Researcher: The surface this nanobody covers is mostly β-strand, with hydrophobic side chains bordered by charged ones. It belongs to Rof, a transcriptional antiterminator from Pseudomonadota.

Target: MRDYVPLYIPIACVEHERLEFAVLRRQKLSLSLRDESGNVRTLNALPTDVATRDQAEWLTYREDSGEVGVVRLDRIQSAKPA

Starting nanobody: QVQLVESGGGSVQAGGSLRLSCAASGYTVSTGAVAWFRQAPGKGDERVAVIIGIIGYTNYADSVKGRFTISQDNAKNTVYLQMNSLKPEDTALYYCASGDPLFGSPPYKNWGQGTQVTVSS

A model of the two together, with the target as the first chain:
Amino acid sequence: MRDYVPLYIPIACVEHERLEFAVLRRQKLSLSLRDESGNVRTLNALPTDVATRDQAEWLTYREDSGEVGVVRLDRIQSAKPA
Amino acid sequence: QVQLVESGGGSVQAGGSLRLSCAASGYTVSTGAVAWFRQAPGKGDERVAVIIGIIGYTNYADSVKGRFTISQDNAKNTVYLQMNSLKPEDTALYYCASGDPLFGSPPYKNWGQGTQVTVSS
Repeated sequence: MRDYVPLYIPIACVEHERLEFAVLRRQKLSLSLRDESGNVRTLNALPTDVATRDQAEWLTYREDSGEVGVVRLDRIQSAKPA
Repeated sequence: QVQLVESGGGSVQAGGSLRLSCAASGYTVSTGAVAWFRQAPGKGDERVAVIIGIIGYTNYADSVKGRFTISQDNAKNTVYLQMNSLKPEDTALYYCASGDPLFGSPPYKNWGQGTQVTVSS
């Protein structure tokens, strides 16, 4: 049986720490997220948590619409102050 | 390659209960987002519930809050919608949708065909 979840490659420690500080500071981010096909979409969101689960690290965020999302950190192309 | 197959629809009297199932293949429900939508005659589509399992998040439309419960079984790669205290207004085609792999948010990319729920007075 083949594993359908791509291997997680941890991001640089400084980038991980920057996301954690953004959660603590309630700093809105402009997130560029890369999908499975390599396409990038950009959204503005409030990061609400960074957590380790299933040997990977995940950012939880809330968009201005109230929508909640989650992304594995290695799928974040960039995260900049919004 | 992603397939979502709904089951569990049928006819029930008002006040009754049904449990819908959304079995996924080619999509891992534990790391993504899965939502239940419904389309009633003469109305637009309504998202009734969403689950993002990796973070334990659920959300419901006001019209179903307190009556419907979304849940998942990661071992079966299946999402459920438990519908209690059903009303004739809940009559609709119910279908599930999934977001991107590895990030659980709209837009929804994959859609099931749906299962009919009919609630009679």

Both chains are numbered sequentially, without an antibody numbering scheme. How do they meet?

Modeller: The binder's CDR2 lies over Rof's Trp58, Val68 and Val70, CDR3 reaches from Val70 to Asp35, and CDR1 touches Val5. Every structure and binding effect here is computed, not measured.

Researcher: What does Gly104Met do in the binder's CDR3?

Modeller: It is expected to hurt. Glycine makes a backbone hydrogen bond with Rof's Val70, whereas the mutant has no reliable pose. A side chain may not fit where the backbones meet.

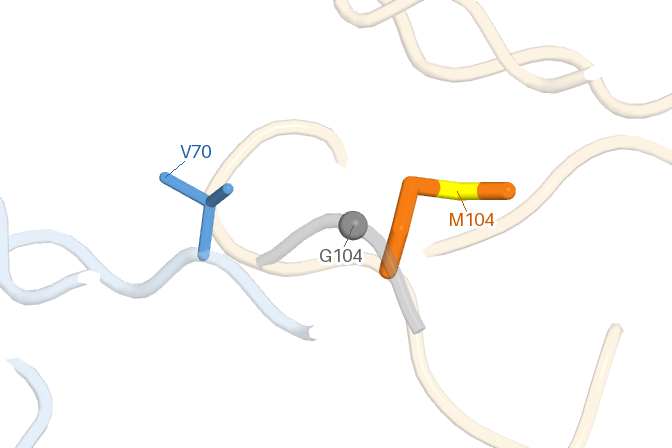
Gly104Met beside Rof's Val70, with the old residue gray, the new one orange and target residues blue. Only one of the repeated predictions is pictured each time, with dashes for its possible hydrogen bonds; some don't hold up in repeat predictions, and the text doesn't count them.

Researcher: And Thr28Val + Phe103Trp, in CDR1 and CDR3?

Modeller: That is a better predicted binder, and becomes the best design so far. Val28 extends threonine's contact with Rof's Val5 to Asp3 and Tyr4. Trp103 keeps Asp35 and Val71, trades Arg34 for Leu33 and Arg41, and hydrogen-bonds to Tyr61, which phenylalanine's ring cannot do. Either mutation could be responsible.

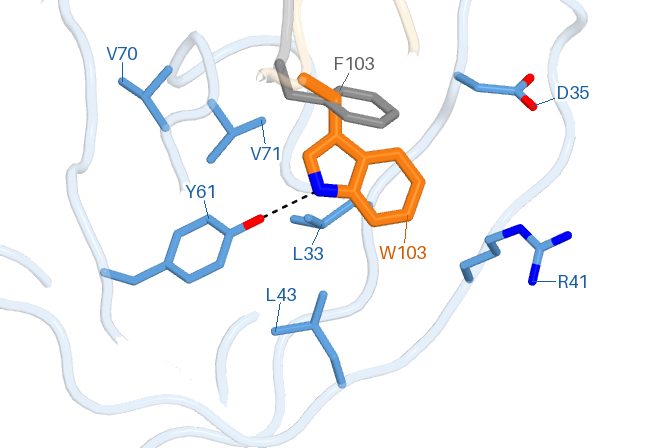
Phe103Trp among Rof's Leu33, Asp35, Arg41, Tyr61 and Val71.

Researcher: Building on that, what about Ile55Met in CDR2?

Modeller: It is predicted to diminish binding greatly. The side chain leaves Rof's Val70 for Thr60, so flexible methionine may cover that valine less well than branched isoleucine.

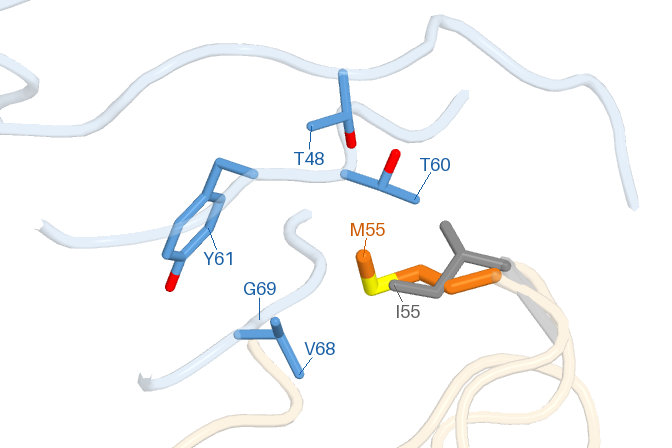
Ile55Met near Rof's Thr60 and Val68, with the old binder overlaid on the new pose.

Researcher: Next door, Ile54Arg?

Modeller: It is expected to reduce affinity. Isoleucine rests against Rof's Arg53, Trp58 and Val70. Arginine instead touches Val5 and forms a salt bridge with Asp54, while the binder shifts and loses CDR1 contacts. The charge pair apparently cannot replace the hydrophobic fit.

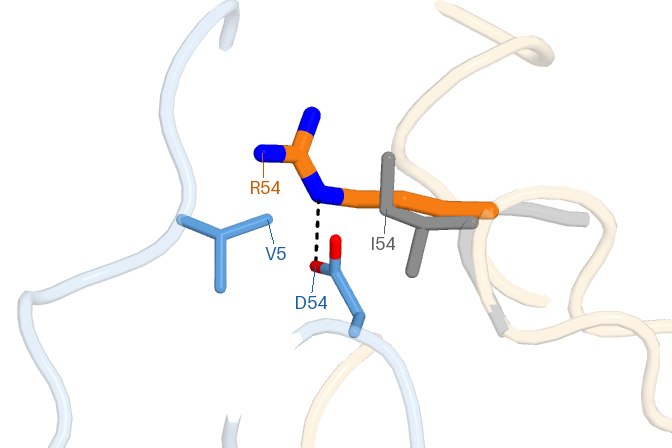
Ile54Arg with Rof's Val5 and Asp54, with the old binder overlaid on the new pose.

Researcher: How does Ile52Asn fare in the same loop?

Modeller: It is a much poorer predicted binder. Isoleucine covers Rof's Val68 and Val70, but asparagine only grazes Val70. Those valine side chains offer a polar amide nothing to bond with.

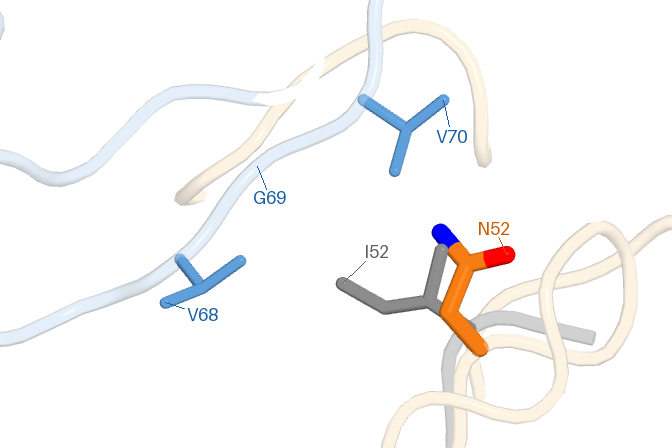
Ile52Asn beside Rof's Val68, Gly69 and Val70.

Researcher: What about Asp100Tyr in CDR3?

Modeller: It is predicted to boost binding and is carried forward. Aspartate hydrogen-bonds to the backbone of Rof's Glu36 but sits near the like-charged Asp35. Tyrosine lies against Asp35 and Arg41, hydrogen-bonding to the latter, which may account for the gain. The binder's Lys109 also switches its salt bridge from Asp35 to Glu36.

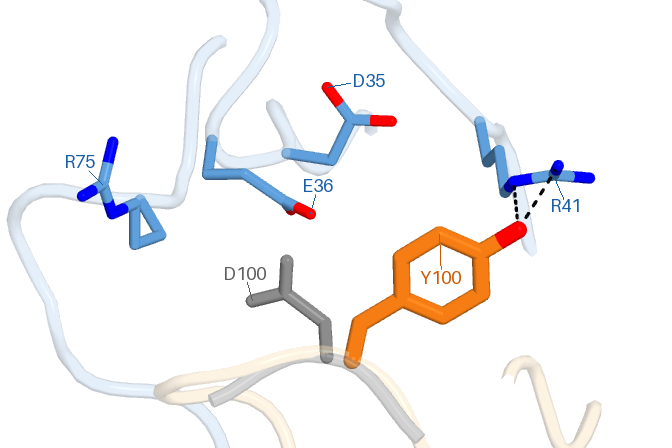
Asp100Tyr among Rof's Asp35, Glu36, Arg41 and Arg75.

Researcher: And Gly26Ala + Ser105Met, in CDR1 and CDR3?

Modeller: Together they are expected to hurt badly. Position 26 loses its backbone hydrogen bond to Rof's Asp3, and the binder's Val28 and Thr31 leave Val5. Met105 bonds to Rof's Tyr61 through its backbone, having lost serine's hydroxyl. The two effects cannot be separated.

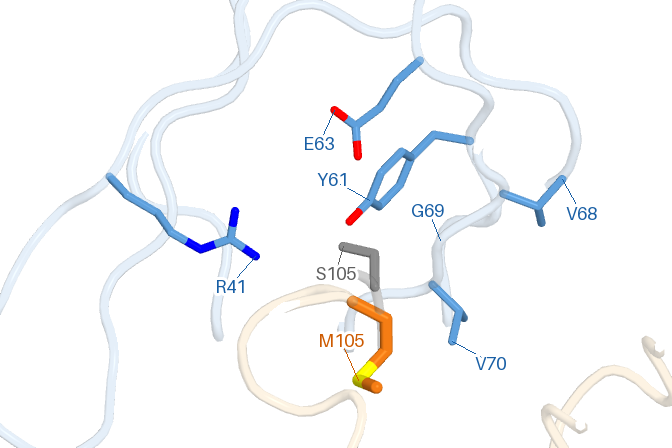
Ser105Met near Rof's Arg41, Tyr61 and Glu63.

Researcher: What of Thr31Ala + Tyr57Phe, in CDR1 and CDR2?

Modeller: The pair is expected to reduce affinity sharply. Thr31 touches Rof's Val5 and Tyr57 touches Val68, but the mutant cannot be placed confidently. Each mutation removes a hydroxyl, and either could matter.

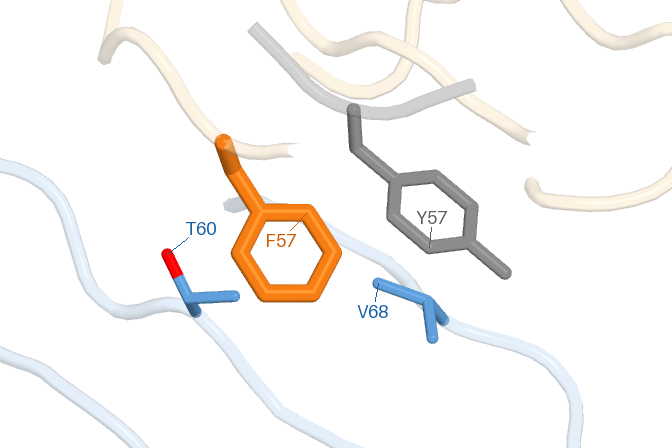
Tyr57Phe near Rof's Thr60 and Val68.

Researcher: Suppose we make Val28Thr + Tyr100Met?

Modeller: That gives a poorer predicted binder. Threonine keeps Rof's Val5 but loses Asp3. Methionine keeps Asp35 but gives up tyrosine's packing and hydrogen bond with Arg41. Both losses may contribute.

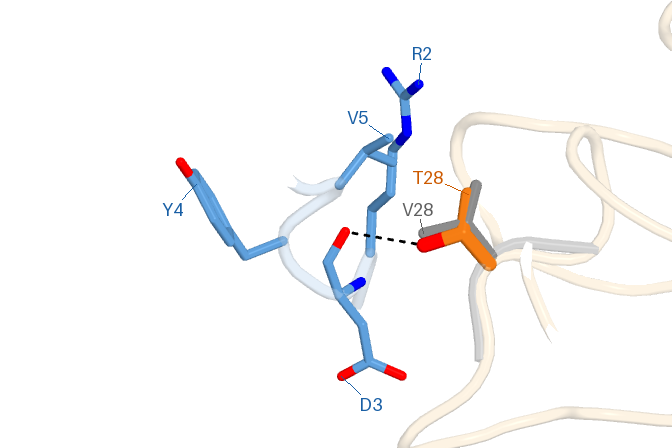
Val28Thr beside Rof's Asp3, Tyr4 and Val5.

Researcher: And Tyr57Trp alone?

Modeller: It is predicted to diminish binding severely. Tyrosine's contact with Rof's Val68 gives way to an uncertain pose, so an aromatic ring alone seems insufficient.

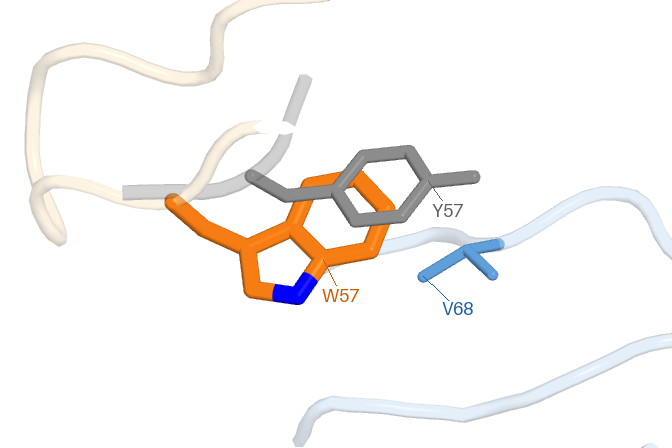
Tyr57Trp beside Rof's Val68.

Researcher: What does Gly26Phe do?

Modeller: Predicted binding is essentially unchanged, and glycine stays. The backbone hydrogen bond to Rof's Asp3 persists, and the ring adds no contact. This position evidently need not be small.

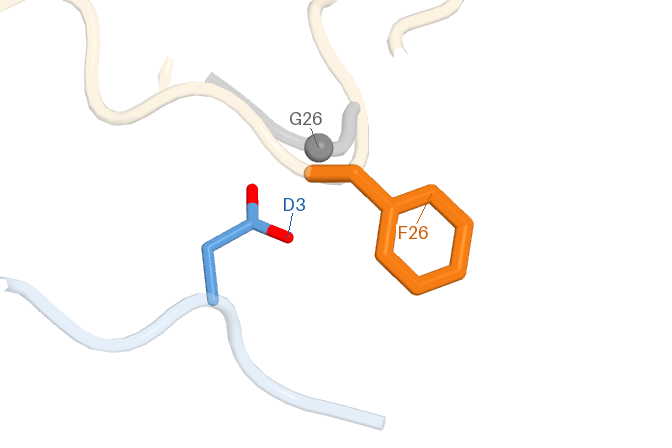
Gly26Phe beside Rof's Asp3.

Researcher: How about Ile52Leu + Tyr100Asp?

Modeller: They are expected to enhance affinity, giving a new best design so far. Isoleucine touches only Rof's Val70 at this stage, while leucine spans Val68, Gly69 and Val70. Asp100 gives up Arg41 and sits near acidic Asp35 and Glu36, but regains its bond to the Glu36 backbone and forms a salt bridge with Arg75. Only Leu52 separates this from the earlier, weaker Thr28Val + Phe103Trp design, which suggests leucine helps.

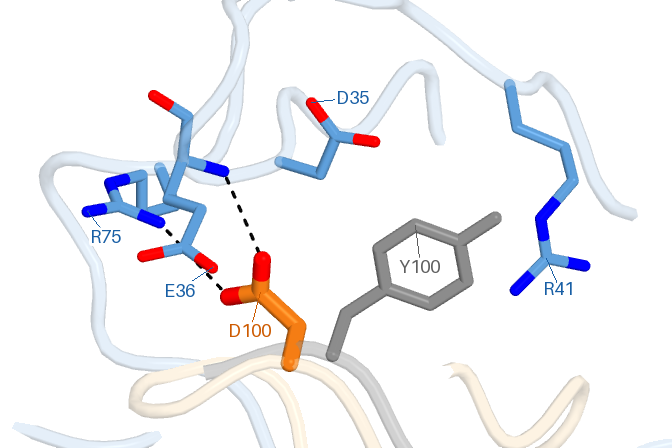
Tyr100Asp among Rof's Asp35, Glu36, Arg41 and Arg75.

Researcher: From there, Leu102Asp + Trp103Tyr in CDR3?

Modeller: That is a far poorer predicted binder. Leucine contacts Rof's Val5, Pro6, Arg72 and Arg75, with a backbone hydrogen bond to Arg72. Aspartate keeps only Arg72, forming a salt bridge. Tyr103 retains just Val71 from tryptophan's broad footprint. Lost packing at both positions probably outweighs the new charge pair.

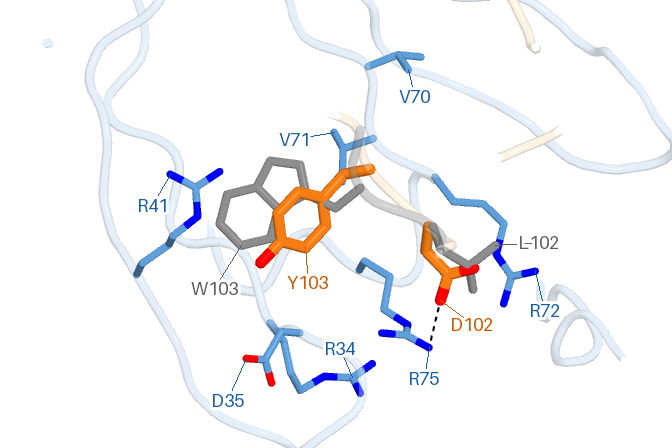
Leu102Asp + Trp103Tyr near Rof's Val71, Arg72 and Arg75.

Researcher: And Ile54Leu?

Modeller: It is expected to hurt. Leucine keeps Rof's Arg53 and Trp58 but loses Val70, as does the binder's Leu52. Isoleucine's shape seems to matter as well as its hydrophobicity.

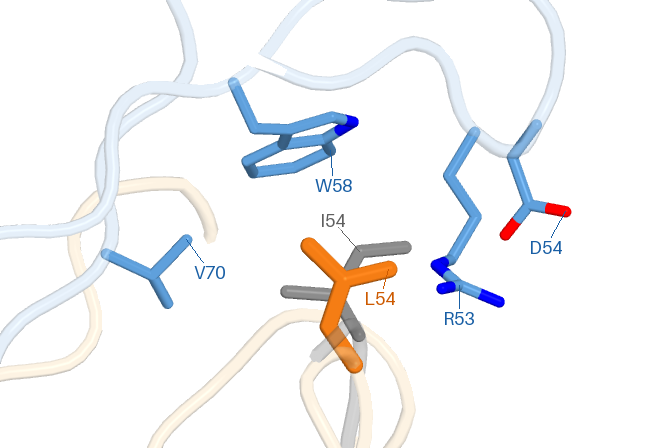
Ile54Leu among Rof's Arg53, Trp58 and Val70.

Researcher: What about Leu52Phe + Leu102Met?

Modeller: They are predicted to diminish binding. Phenylalanine touches the same Rof residues as leucine, while methionine loses Arg75 and the backbone bond to Arg72. The binder shifts, dropping CDR1 contacts with Val5 and Trp58. Either mutation might cause that.

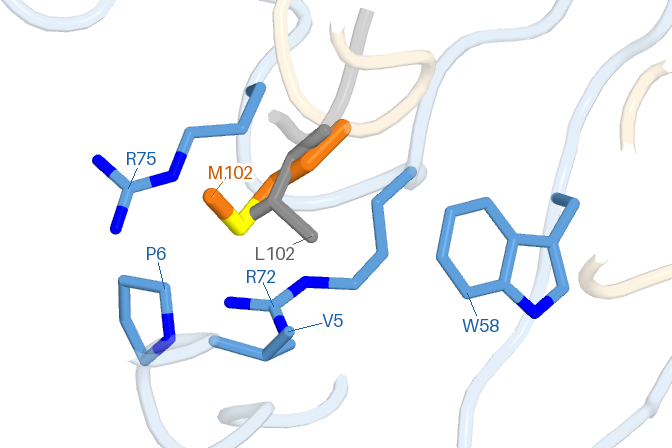
Leu102Met near Rof's Val5, Pro6, Arg72 and Arg75.

Researcher: And Pro101Val + Leu102Glu in CDR3?

Modeller: They are expected to reduce affinity greatly. Proline normally rests on Rof's Glu36, beside leucine's extensive contacts, but no dependable pose emerges. A looser loop or a charge at a hydrophobic contact could be the cause.

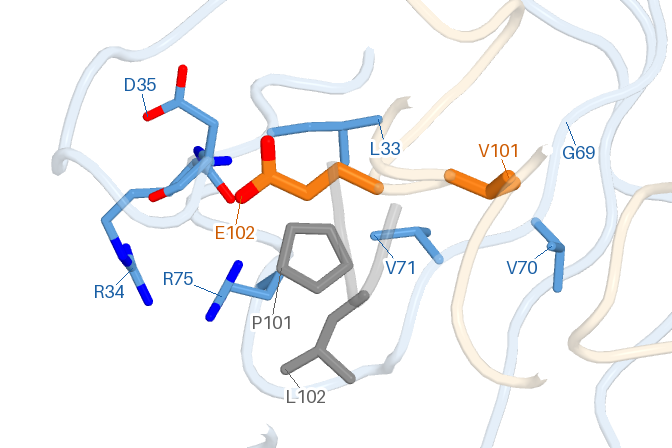
Pro101Val + Leu102Glu near Rof's Asp35, Val71 and Arg75, with the variant overlaid on the earlier pose.

Researcher: How does Tyr57Leu fare?

Modeller: It is a much poorer predicted binder. Leucine still touches Rof's Val68, so the local contact does not explain it. Elsewhere the binder loses contacts with Val5, Trp58 and Val70, hinting that tyrosine helps seat it.

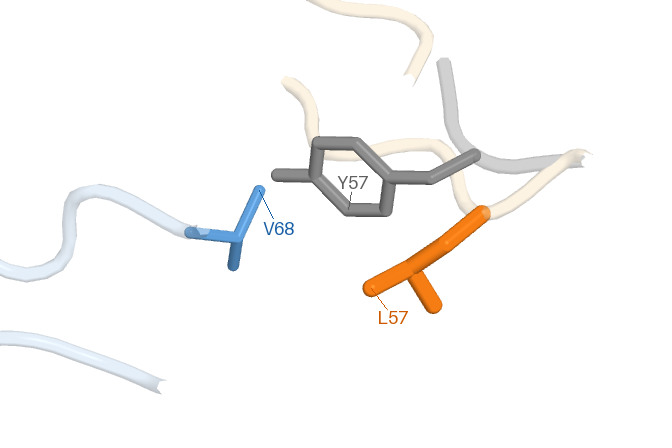
Tyr57Leu beside Rof's Val68.

Researcher: And Leu102Arg?

Modeller: It is expected to hurt severely. The residue abandons Rof's Val5, Pro6 and Arg72 for Val71 and hydrogen bonds with Tyr61 and the Arg34 backbone. Its charge lies near Arg75, which loses its salt bridge to the binder's Asp100. Lost packing and repulsion probably both contribute.

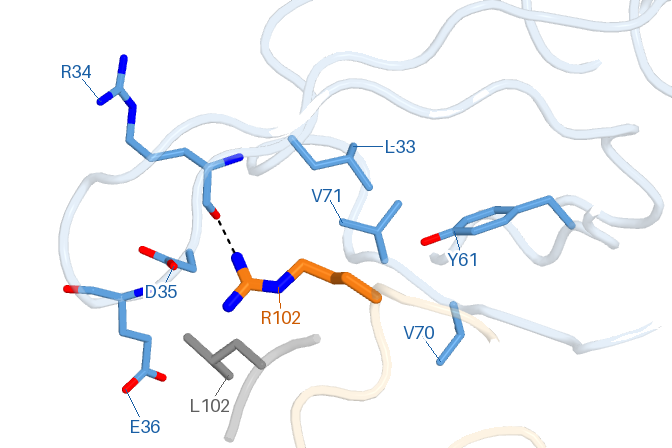
Leu102Arg near Rof's Arg34, Tyr61 and Val71, with the old binder overlaid on the new pose.

Researcher: Which design is best overall?

Modeller: The one carrying Thr28Val + Ile52Leu + Phe103Trp. It is a far better predicted binder than the start, with a confidently modelled interface.

Final nanobody: QVQLVESGGGSVQAGGSLRLSCAASGYVVSTGAVAWFRQAPGKGDERVAVILGIIGYTNYADSVKGRFTISQDNAKNTVYLQMNSLKPEDTALYYCASGDPLWGSPPYKNWGQGTQVTVSS

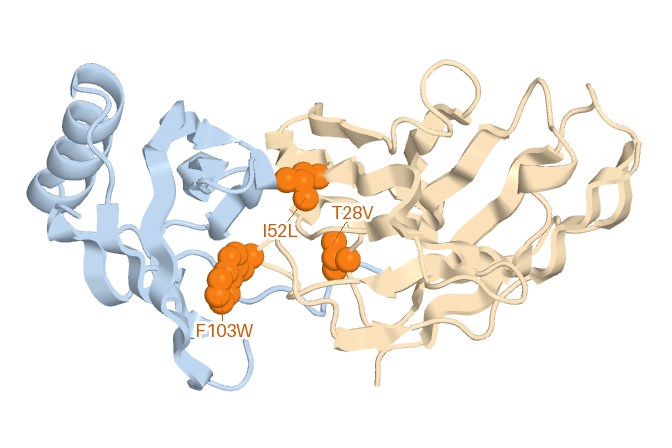
The final complex, with Rof pale blue, the binder pale orange and side chains that differ from the start as orange spheres.

Researcher: So what does Rof want from a binder?

Modeller: The predictions favor closely fitted hydrophobic side chains over its Val68 and Val70: the binder's Leu52, Ile54 and Ile55, with tyrosine kept at 57. In CDR3 they favor Gly104 for backbone pairing, Leu102 against Rof's Val5, Pro6 and Arg72, and Trp103 reaching Leu33, Val71 and Tyr61. Val28 suits Rof's N-terminal stretch, although its benefit is never separated from tryptophan's. Position 100 accepts aspartate or tyrosine, each with polar partners.

They argue against charge at binder positions 54 and 102, a polar residue at 52, and bulk at 104. Even conservative swaps at 54, 55 and 57 are expected to hurt, and a new salt bridge seems a poor trade for established packing.